Side-chain requirements of a minibinder against a Pleosporales blue copper domain protein

The target was a blue (type 1) copper domain-containing protein from Pleosporales: MRFSLFTAATAALAGSAAAVDHLVVVGNNSKLIFEPANITAAEGDTVTFKFWPKSHSVAQAAFAKPCEPMQDGFWSGFIPSEKGAAATTFMVNITNASQPLWFYCSRAEHCQDGMVGVINAPTSGQKTLAAFMKAAANATNNTSPVTTAGAGGMLMNGTTMNGTAGTGAASMMSASNYALGTVAIGMLASFML

The starting design was a minibinder of 63 residues: LAEEFRQFGRDFFAFEQSMNKRYAALKKKGDKAGLERLKAYDARRRAQFFARHAELERRARAQ

The two are predicted to dock like this:
């Protein structure tokens, strides 16, 4: 109690100490991109992927192996949408802001076409989003995980995802056997804005 | 109804996996005409999956 607990008042803005949710728009305007593709997130933050037409995914990769699933990495499943954003979203909790999380779309040729991203890229050195994207362009295959959809994160659907909206953004991982989840109504509105 | 959503998920996953393999094979061959035909097939099959999913959603709301 003799330190940053009292400095928590420095973030005494309305909602100032609350975890931030970082919205990533996936495949907007038929572009094969994540927007933003380079995210900086603090520990306790969430990153929420919102999927646009036609069919996209987000899967975690090792930096050295783009377009291939990382062992025990996160995986949204394939999220289809015909018109407008899919009701299903995928959320990842950030538990270590010093750990870069490299990701790609595992659909068709999207990864090789540059549909890749990173959370908490290193601030120096050779492991950059540009280098990851260049390596992805050279991949022969785009391989998806075979794990359960929602692994390493939470799938949310157009309804409240939990009983407490304030805790939904930092909720523990919940595995799903299919591409369905829950969505906190207030958090969904925040994600879209 | 829950099982029908799970079966949809399994069927859609299998479809996307098969498409990835076909895209990779045609790209490796440099078969541009084959890639264009595959894209058209992909679009037709996705439309079928969209229709099936929309029906499941309508039935879920009716409950």
């Amino acid at each position: 109690m003799r330190f940053s607990l009292f400095t928590a008042a420095t973030a005494a803005l309305a909602g100032s100490a609350a975890a931030v949710d970082h919205l990533v728009v996936v495949g907007n305007n038929s572009k094969l991109i994540f927007e933003p593709a380079n995210i900086t997130a603090a520990e306790g933050d969430t990153v929420t992927f919102k999927f646009w037409p036609k069919s996209h995914s987000v899967a975690q990769a090792a930096f050295a192996k783009p377009c291939e699933p990382m062992q025990d990495g996160f995986w949204s499943g394939f999220i289809p949408s015909e018109k407008g954003a899919a009701a299903t979203t995928f959320m990842v909790n950030i538990t270590n802001a010093s750990q870069p999380l490299w990701f790609y779309c595992s659909r068709a040729e999207h990864c090789q076409d540059g549909m890749v991203g990173v959370i908490n890229a290193p601030t120096s050195g050779q492991k950059t989003l540009a280098a990851f994207m260049k390596a992805a362009a050279n991949a022969t295959n785009n391989t998806s995980p075979v794990t359960t959809a929602g692994a390493g994160g939470m799938l949310m659907n157009g309804t409240t995802m939990n009983g407490t909206a304030g805790t939904g953004a930092a909720s523990m991982m919940s595995a799903s056997n299919y591409a369905l989840g829950t969505v906190a109504i207030g958090m969904l509105a925040s994600f879209m804005l | 109804l829950a099982e029908e959503f799970r079966q949809f998920g399994r069927d859609f996953f299998a479809f996307e996996q098969s498409m990835n393999k076909r895209y990779a094979a045609l790209k490796k061959k440099g078969d541009k005409a084959g890639l264009e035909r595959l894209k058209a097939y992909d679009a037709r099959r996705r439309a079928q999956f969209f229709a099936r999913h929309a029906e499941l959603e309508r039935r879920a709301r009716a409950q």

Two binder helices faced a site made mostly of target loops. On helix 1, F12 and F13 lay against target F78, E16 paired with target R107, and N20 hydrogen-bonded to the target backbone, while Y23 and K27 met target E109. Helix 2 brought D42 to target R107, R46 to target K54, and F50 to the target stretch from P80 to E82.

All structures and effects on binding described here were computed, not measured. Each design was made from the best one so far, called the reference, and compared with it.

1. The mutation N20->Y replaced the helix 1 asparagine that hydrogen-bonded to the backbone of target S106, A108 and N142. The design ranked far worse than the start. It could not be placed reliably on the target, probably because a bulky ring could not reproduce the bonds of a compact amide.

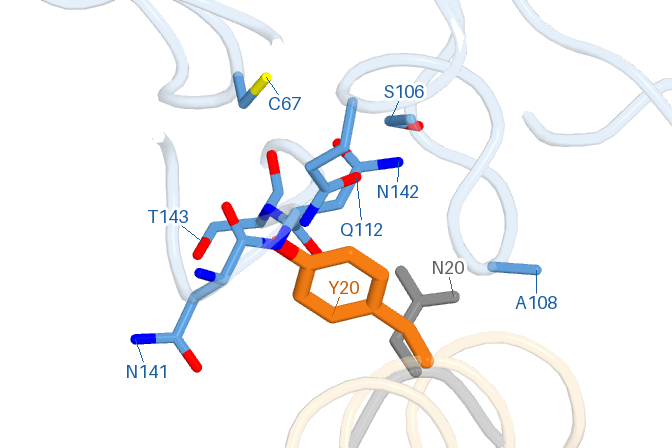
Binder N20->Y near target S106, A108 and N142, with the old side chain gray, the new one orange and target residues blue. In every panel, a dashed line is a polar contact in that particular model; the text follows the consensus of the predictions, so the two can differ.

2. N20->W put tryptophan against the same backbone groups. This design was predicted to bind worse, and its position was uncertain. The indole can donate a hydrogen bond, but it was presumably too large for the space between the loops.

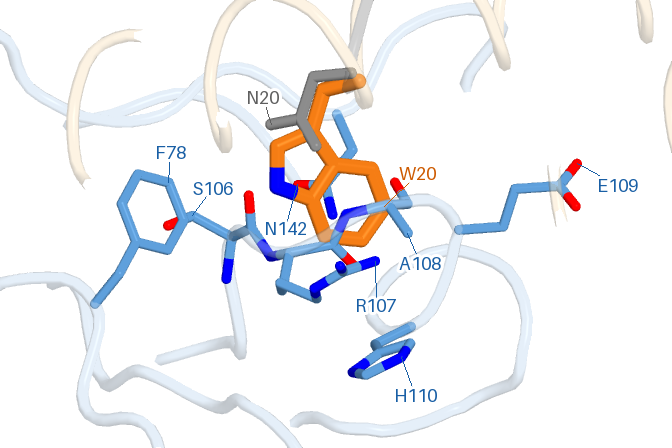
Binder N20->W beside target S106, R107, A108 and N142.

3. E16->Y and F50->K were made together. Binder E16 had hydrogen-bonded to target S55, touched F78 and formed a salt bridge with R107, while binder F50 had rested on target P80, S81 and E82. The modelled interaction got much weaker, with no dependable arrangement of the complex. Loss of the charge pair, the aromatic packing or both could have been responsible.

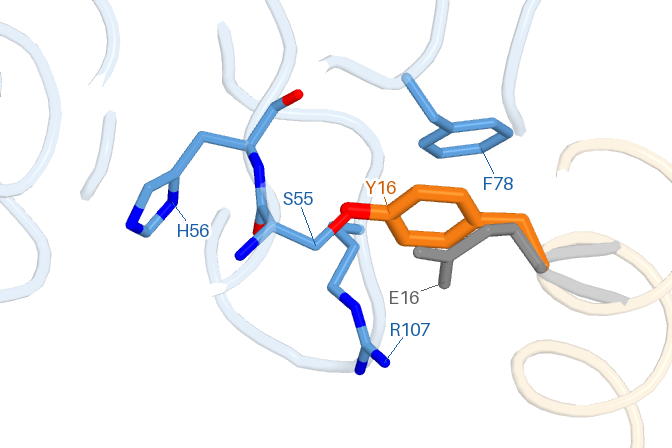
Binder E16->Y with target S55, H56, F78 and R107.

4. N20->F changed the backbone-binding asparagine, and A24->N changed an alanine one turn along that touched target N141. The pair was inferior by the score and gave no trustworthy contacts. Phenylalanine lacks the amide's hydrogen-bonding groups, a plausible cause, although the effect of A24->N was not separated.

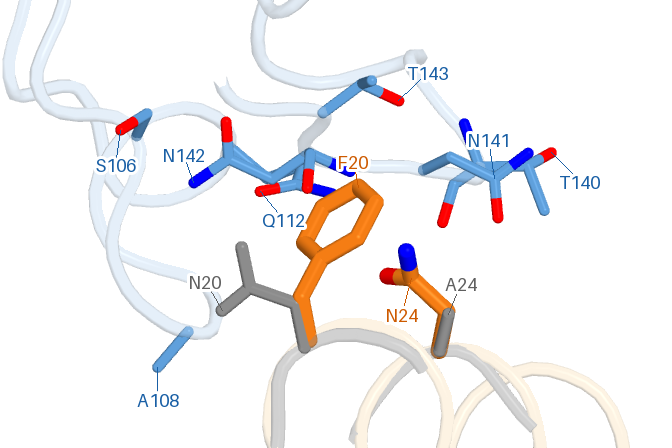
Binder N20->F and A24->N near target S106, A108, N141 and N142.

5. F13->H altered a helix 1 ring that lay against target F78 and V146. The design ranked far worse, and its docking was unresolved. The smaller, more polar histidine was probably a poor partner for this hydrophobic patch.

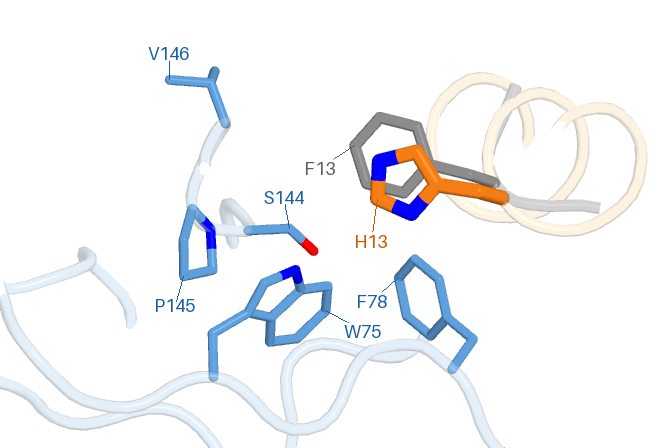
Binder F13->H among target W75, F78, P145 and V146.

6. K27->R exchanged the helix 1 lysine that formed a salt bridge with target E109. The design was predicted to bind far better and became the reference. In a shifted pose, R27 kept the bridge, touched target Q112 and hydrogen-bonded to the backbone of target A137 and A139, while binder K28 reached target T140. The broad guanidinium group likely helped by offering more hydrogen-bond donors with the same charge.

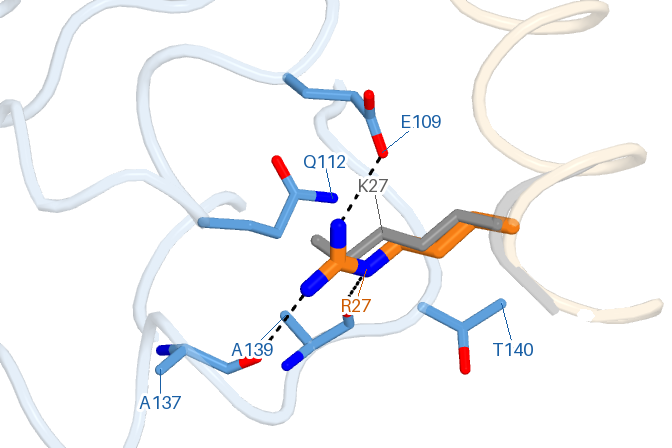
Binder K27->R with target E109, Q112, A137 and A139.

7. F8->L changed a helix 1 residue that had no consistent contact with the target. The modelled interaction got stronger, and L8 was carried forward alongside R27. The binder shifted, but the leucine only grazed target M192, so the contacts did not explain the gain.

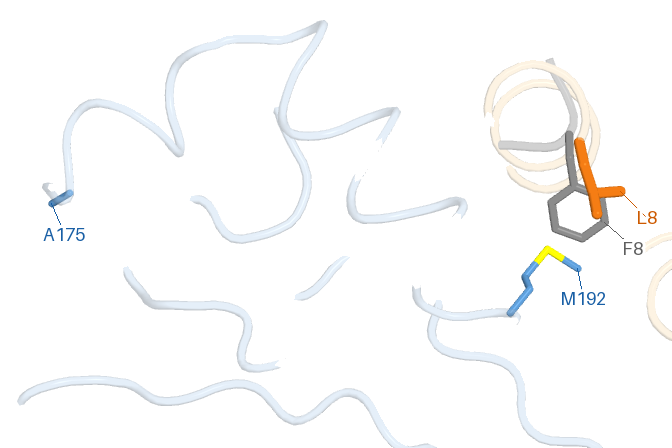
Binder F8->L with target A175 and M192.

8. Q17->E placed a negative charge on the helix 1 side chain that hydrogen-bonded to target S144. The result was far inferior by the score. The bond survived as the pose moved, while binder N20 lost its packing against target R107 and binder R27 gained a backbone bond to target A139. The cost may have come from partly burying a carboxylate without a positive partner.

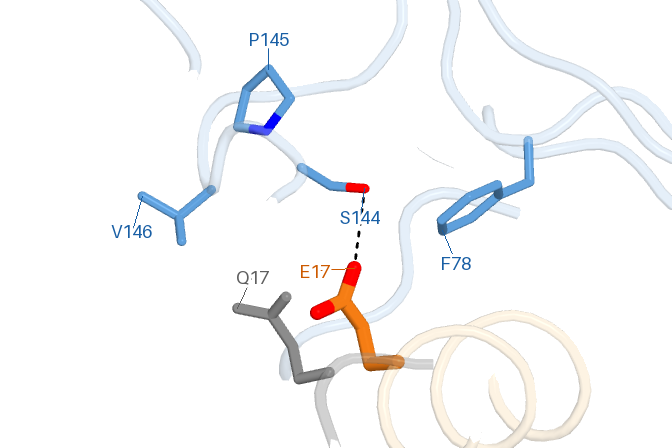
Binder Q17->E beside target F78, S144, P145 and V146.

9. N20->V replaced the asparagine that, in this reference, touched target R107 as well as bonding to the backbone of S106, A108 and N142. The design ranked far worse and had no credible placement. Valine is close to asparagine in size, which suggested that polarity mattered as well as fit.

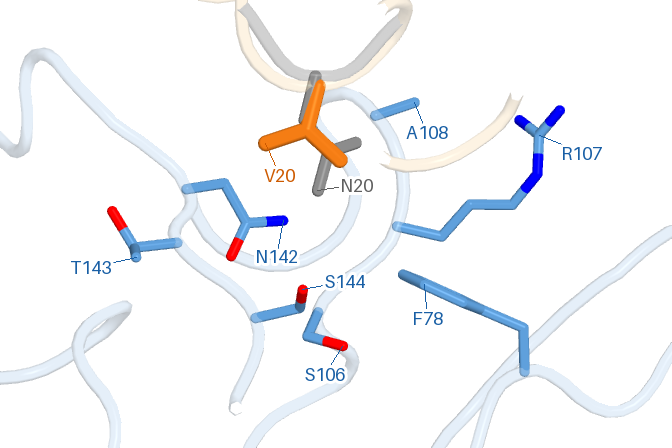
Binder N20->V near target S106, R107, A108 and N142.

10. F50->R exchanged the helix 2 ring lying across target P80, S81 and E82. Predicted binding was much worse, and the geometry of the complex was unclear. Arginine could in principle pair with target E82, but that possibility apparently did not make up for a nonpolar face against the proline.

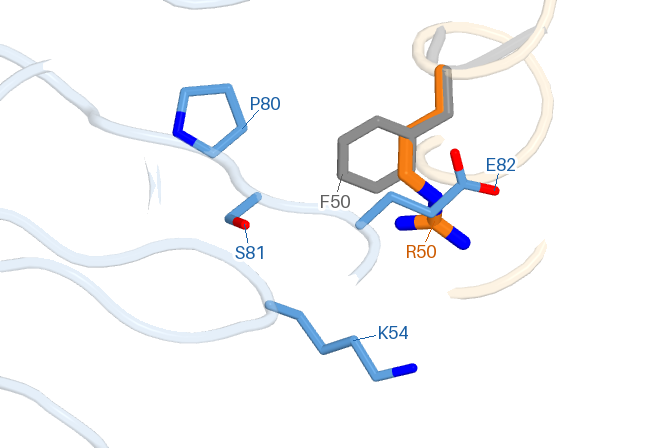
Binder F50->R with target K54, P80, S81 and E82.

11. N20->S put a shorter polar residue at the position linking target S106, A108 and N142. The modelled interaction became far weaker. The pose shifted and serine kept only the backbone bond to N142, although binder R27 gained contacts with target A139 and T140. Serine seemed too short to bridge both loops.

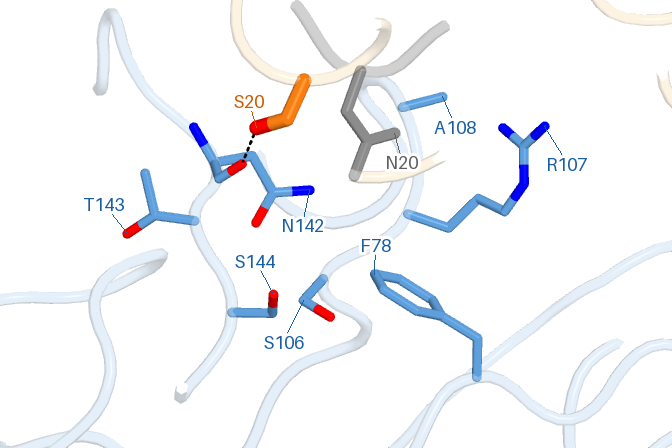
Binder N20->S among target S106, A108, N142 and T143.

12. Y23->M replaced the helix 1 tyrosine resting on target A108 and E109. The design was far inferior by the score, with no well-defined binding mode. A flexible methionine probably could not cover this surface as the flat ring had.

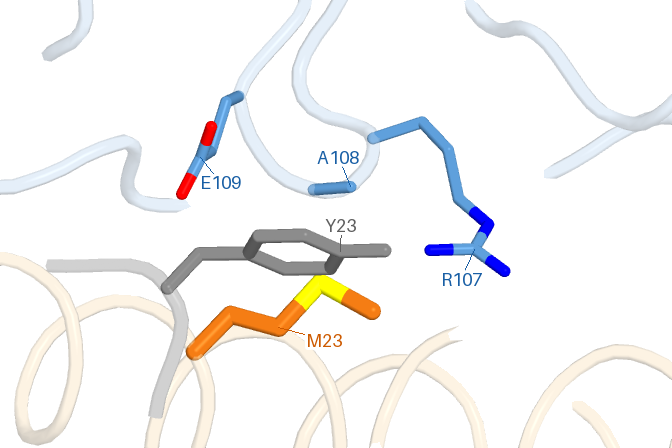
Binder Y23->M beside target R107, A108 and E109.

13. E16->H changed the glutamate that contacted target S55 and F78 and paired with R107. The design was predicted to bind far worse and could not be positioned with confidence. Like the earlier tyrosine, histidine removed the negative charge, suggesting that target R107 needed an acidic partner here.

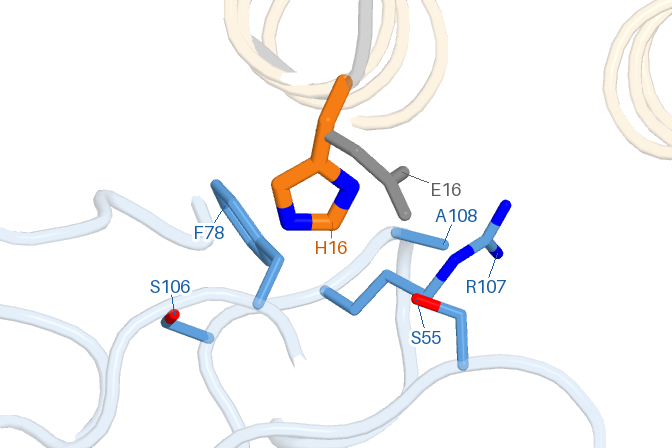
Binder E16->H with target S55, F78 and R107.

14. R27->T exchanged the arginine that paired with target E109 and leaned on Q112. It ranked far worse, leaving no reliable contacts to inspect. Short, neutral threonine presumably lacked the reach and charge that lysine and arginine had both supplied.

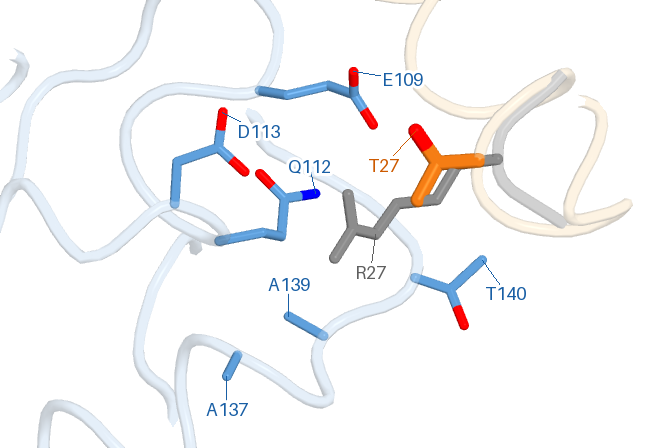
Binder R27->T near target E109, Q112, A137 and A139.

15. F50->H put a smaller, polar ring at the position covering target P80, S81 and E82. The modelled interaction got much weaker, and the binder's placement was doubtful. Taken with the lysine and arginine designs, this pointed to a need for hydrophobic surface that ring shape alone did not meet.

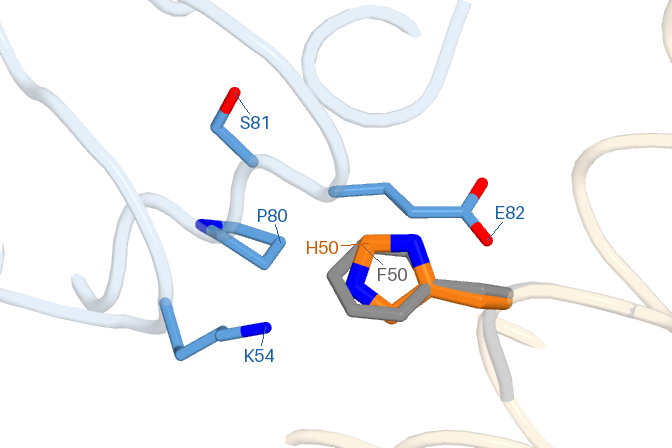
Binder F50->H beside target K54, P80, S81 and E82.

16. F12->Y and R46->L were combined. In the reference, binder F12 touched target P80, while binder R46 lay against target K54 and close to the like-charged R107. The design was superior by the score and became the reference. As the pose shifted, Y12 packed against target F78 and P80 and hydrogen-bonded to S55, and L46 kept the K54 contact. Binder E16 lost its bond to target S55 and binder N20 its packing against target R107, while binder R27 gained a backbone bond to target A139. The new hydroxyl, relief of charge repulsion or both may have helped, since neither mutation was tested alone.

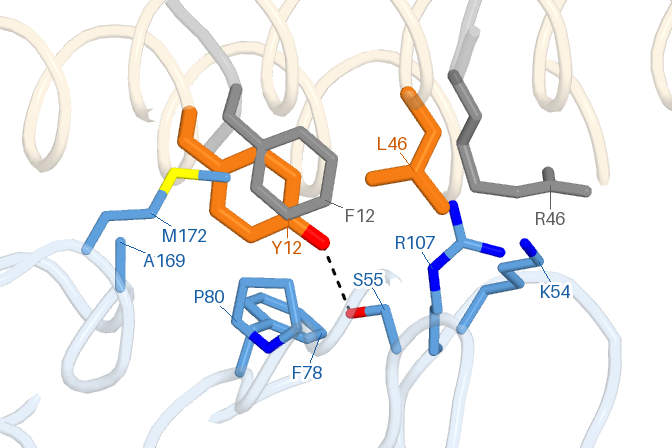
Binder F12->Y and R46->L with target K54, S55, F78, P80 and R107.

17. F49->G removed a helix 2 side chain with no persistent target contact. The design was predicted to bind worse. The pose moved, and glycine only brushed target S190. The contacts offered no clear explanation, though glycine may have destabilized the helix.

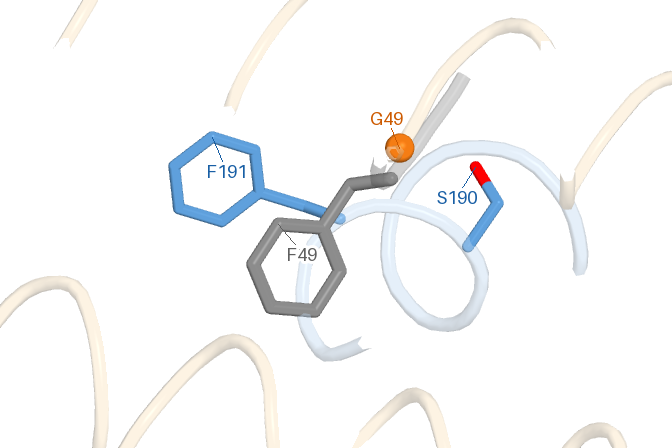
Binder F49->G with target S190 and F191.

18. L46->M replaced the leucine lying against target K54. The design ranked about the same, so the reference kept L46. In a shifted pose, methionine made only glancing contact with target K54, S55, P80 and R107, and binder F5 met target Y178. Either uncharged side chain appeared acceptable here.

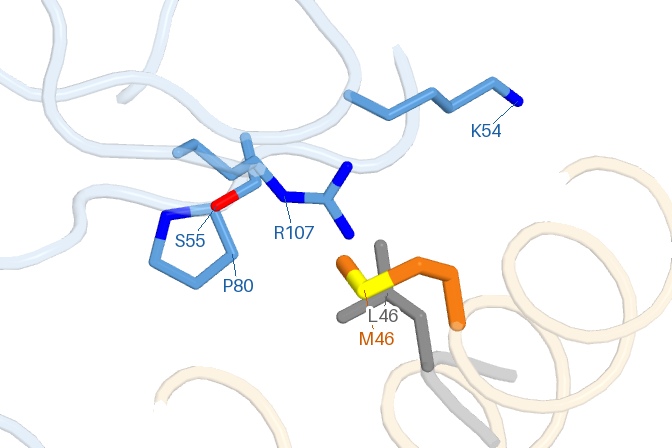
Binder L46->M near target K54, S55, P80 and R107.

The best was design 16, which carried F8->L, F12->Y, K27->R and R46->L, had a confidently predicted interface and ranked far better than the start. Its sequence was: LAEEFRQLGRDYFAFEQSMNKRYAALRKKGDKAGLERLKAYDARRLAQFFARHAELERRARAQ

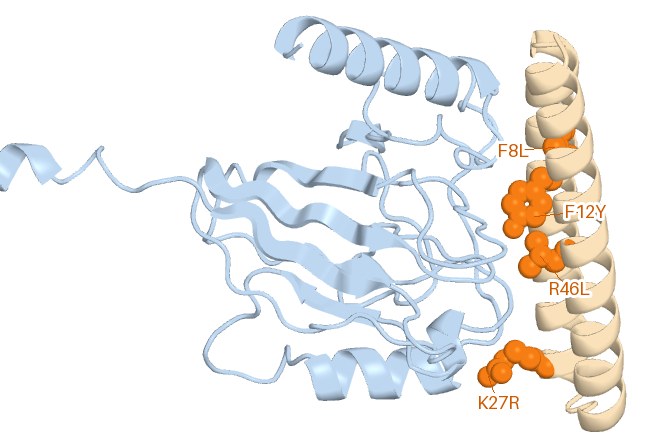
The final complex, with the target pale blue, the binder pale orange and the side chains that differ from the start as orange spheres.

Against this target, the predictions favored asparagine at binder position 20, where it bridged the backbones of two loops. Aromatic, branched and shorter replacements all ranked lower. They also favored glutamate at 16 opposite target R107, arginine at 27 opposite target E109, and neutral glutamine over glutamate at 17. Binder D42 and K39 made further salt bridges to target R107 and E109, respectively, but were never varied.

Around these polar contacts, the predictions preferred large aromatic side chains: binder F13 on target F78, Y23 on target A108 and E109, and F50 on the target loop around P80. Tyrosine at 12 together with an uncharged residue at 46 was also favored, as was leucine at 8 for unclear reasons. The modelled results argued against histidine at 13, 16 or 50, a positive charge at 50, methionine at 23, a short neutral residue at 27 and glycine at 49.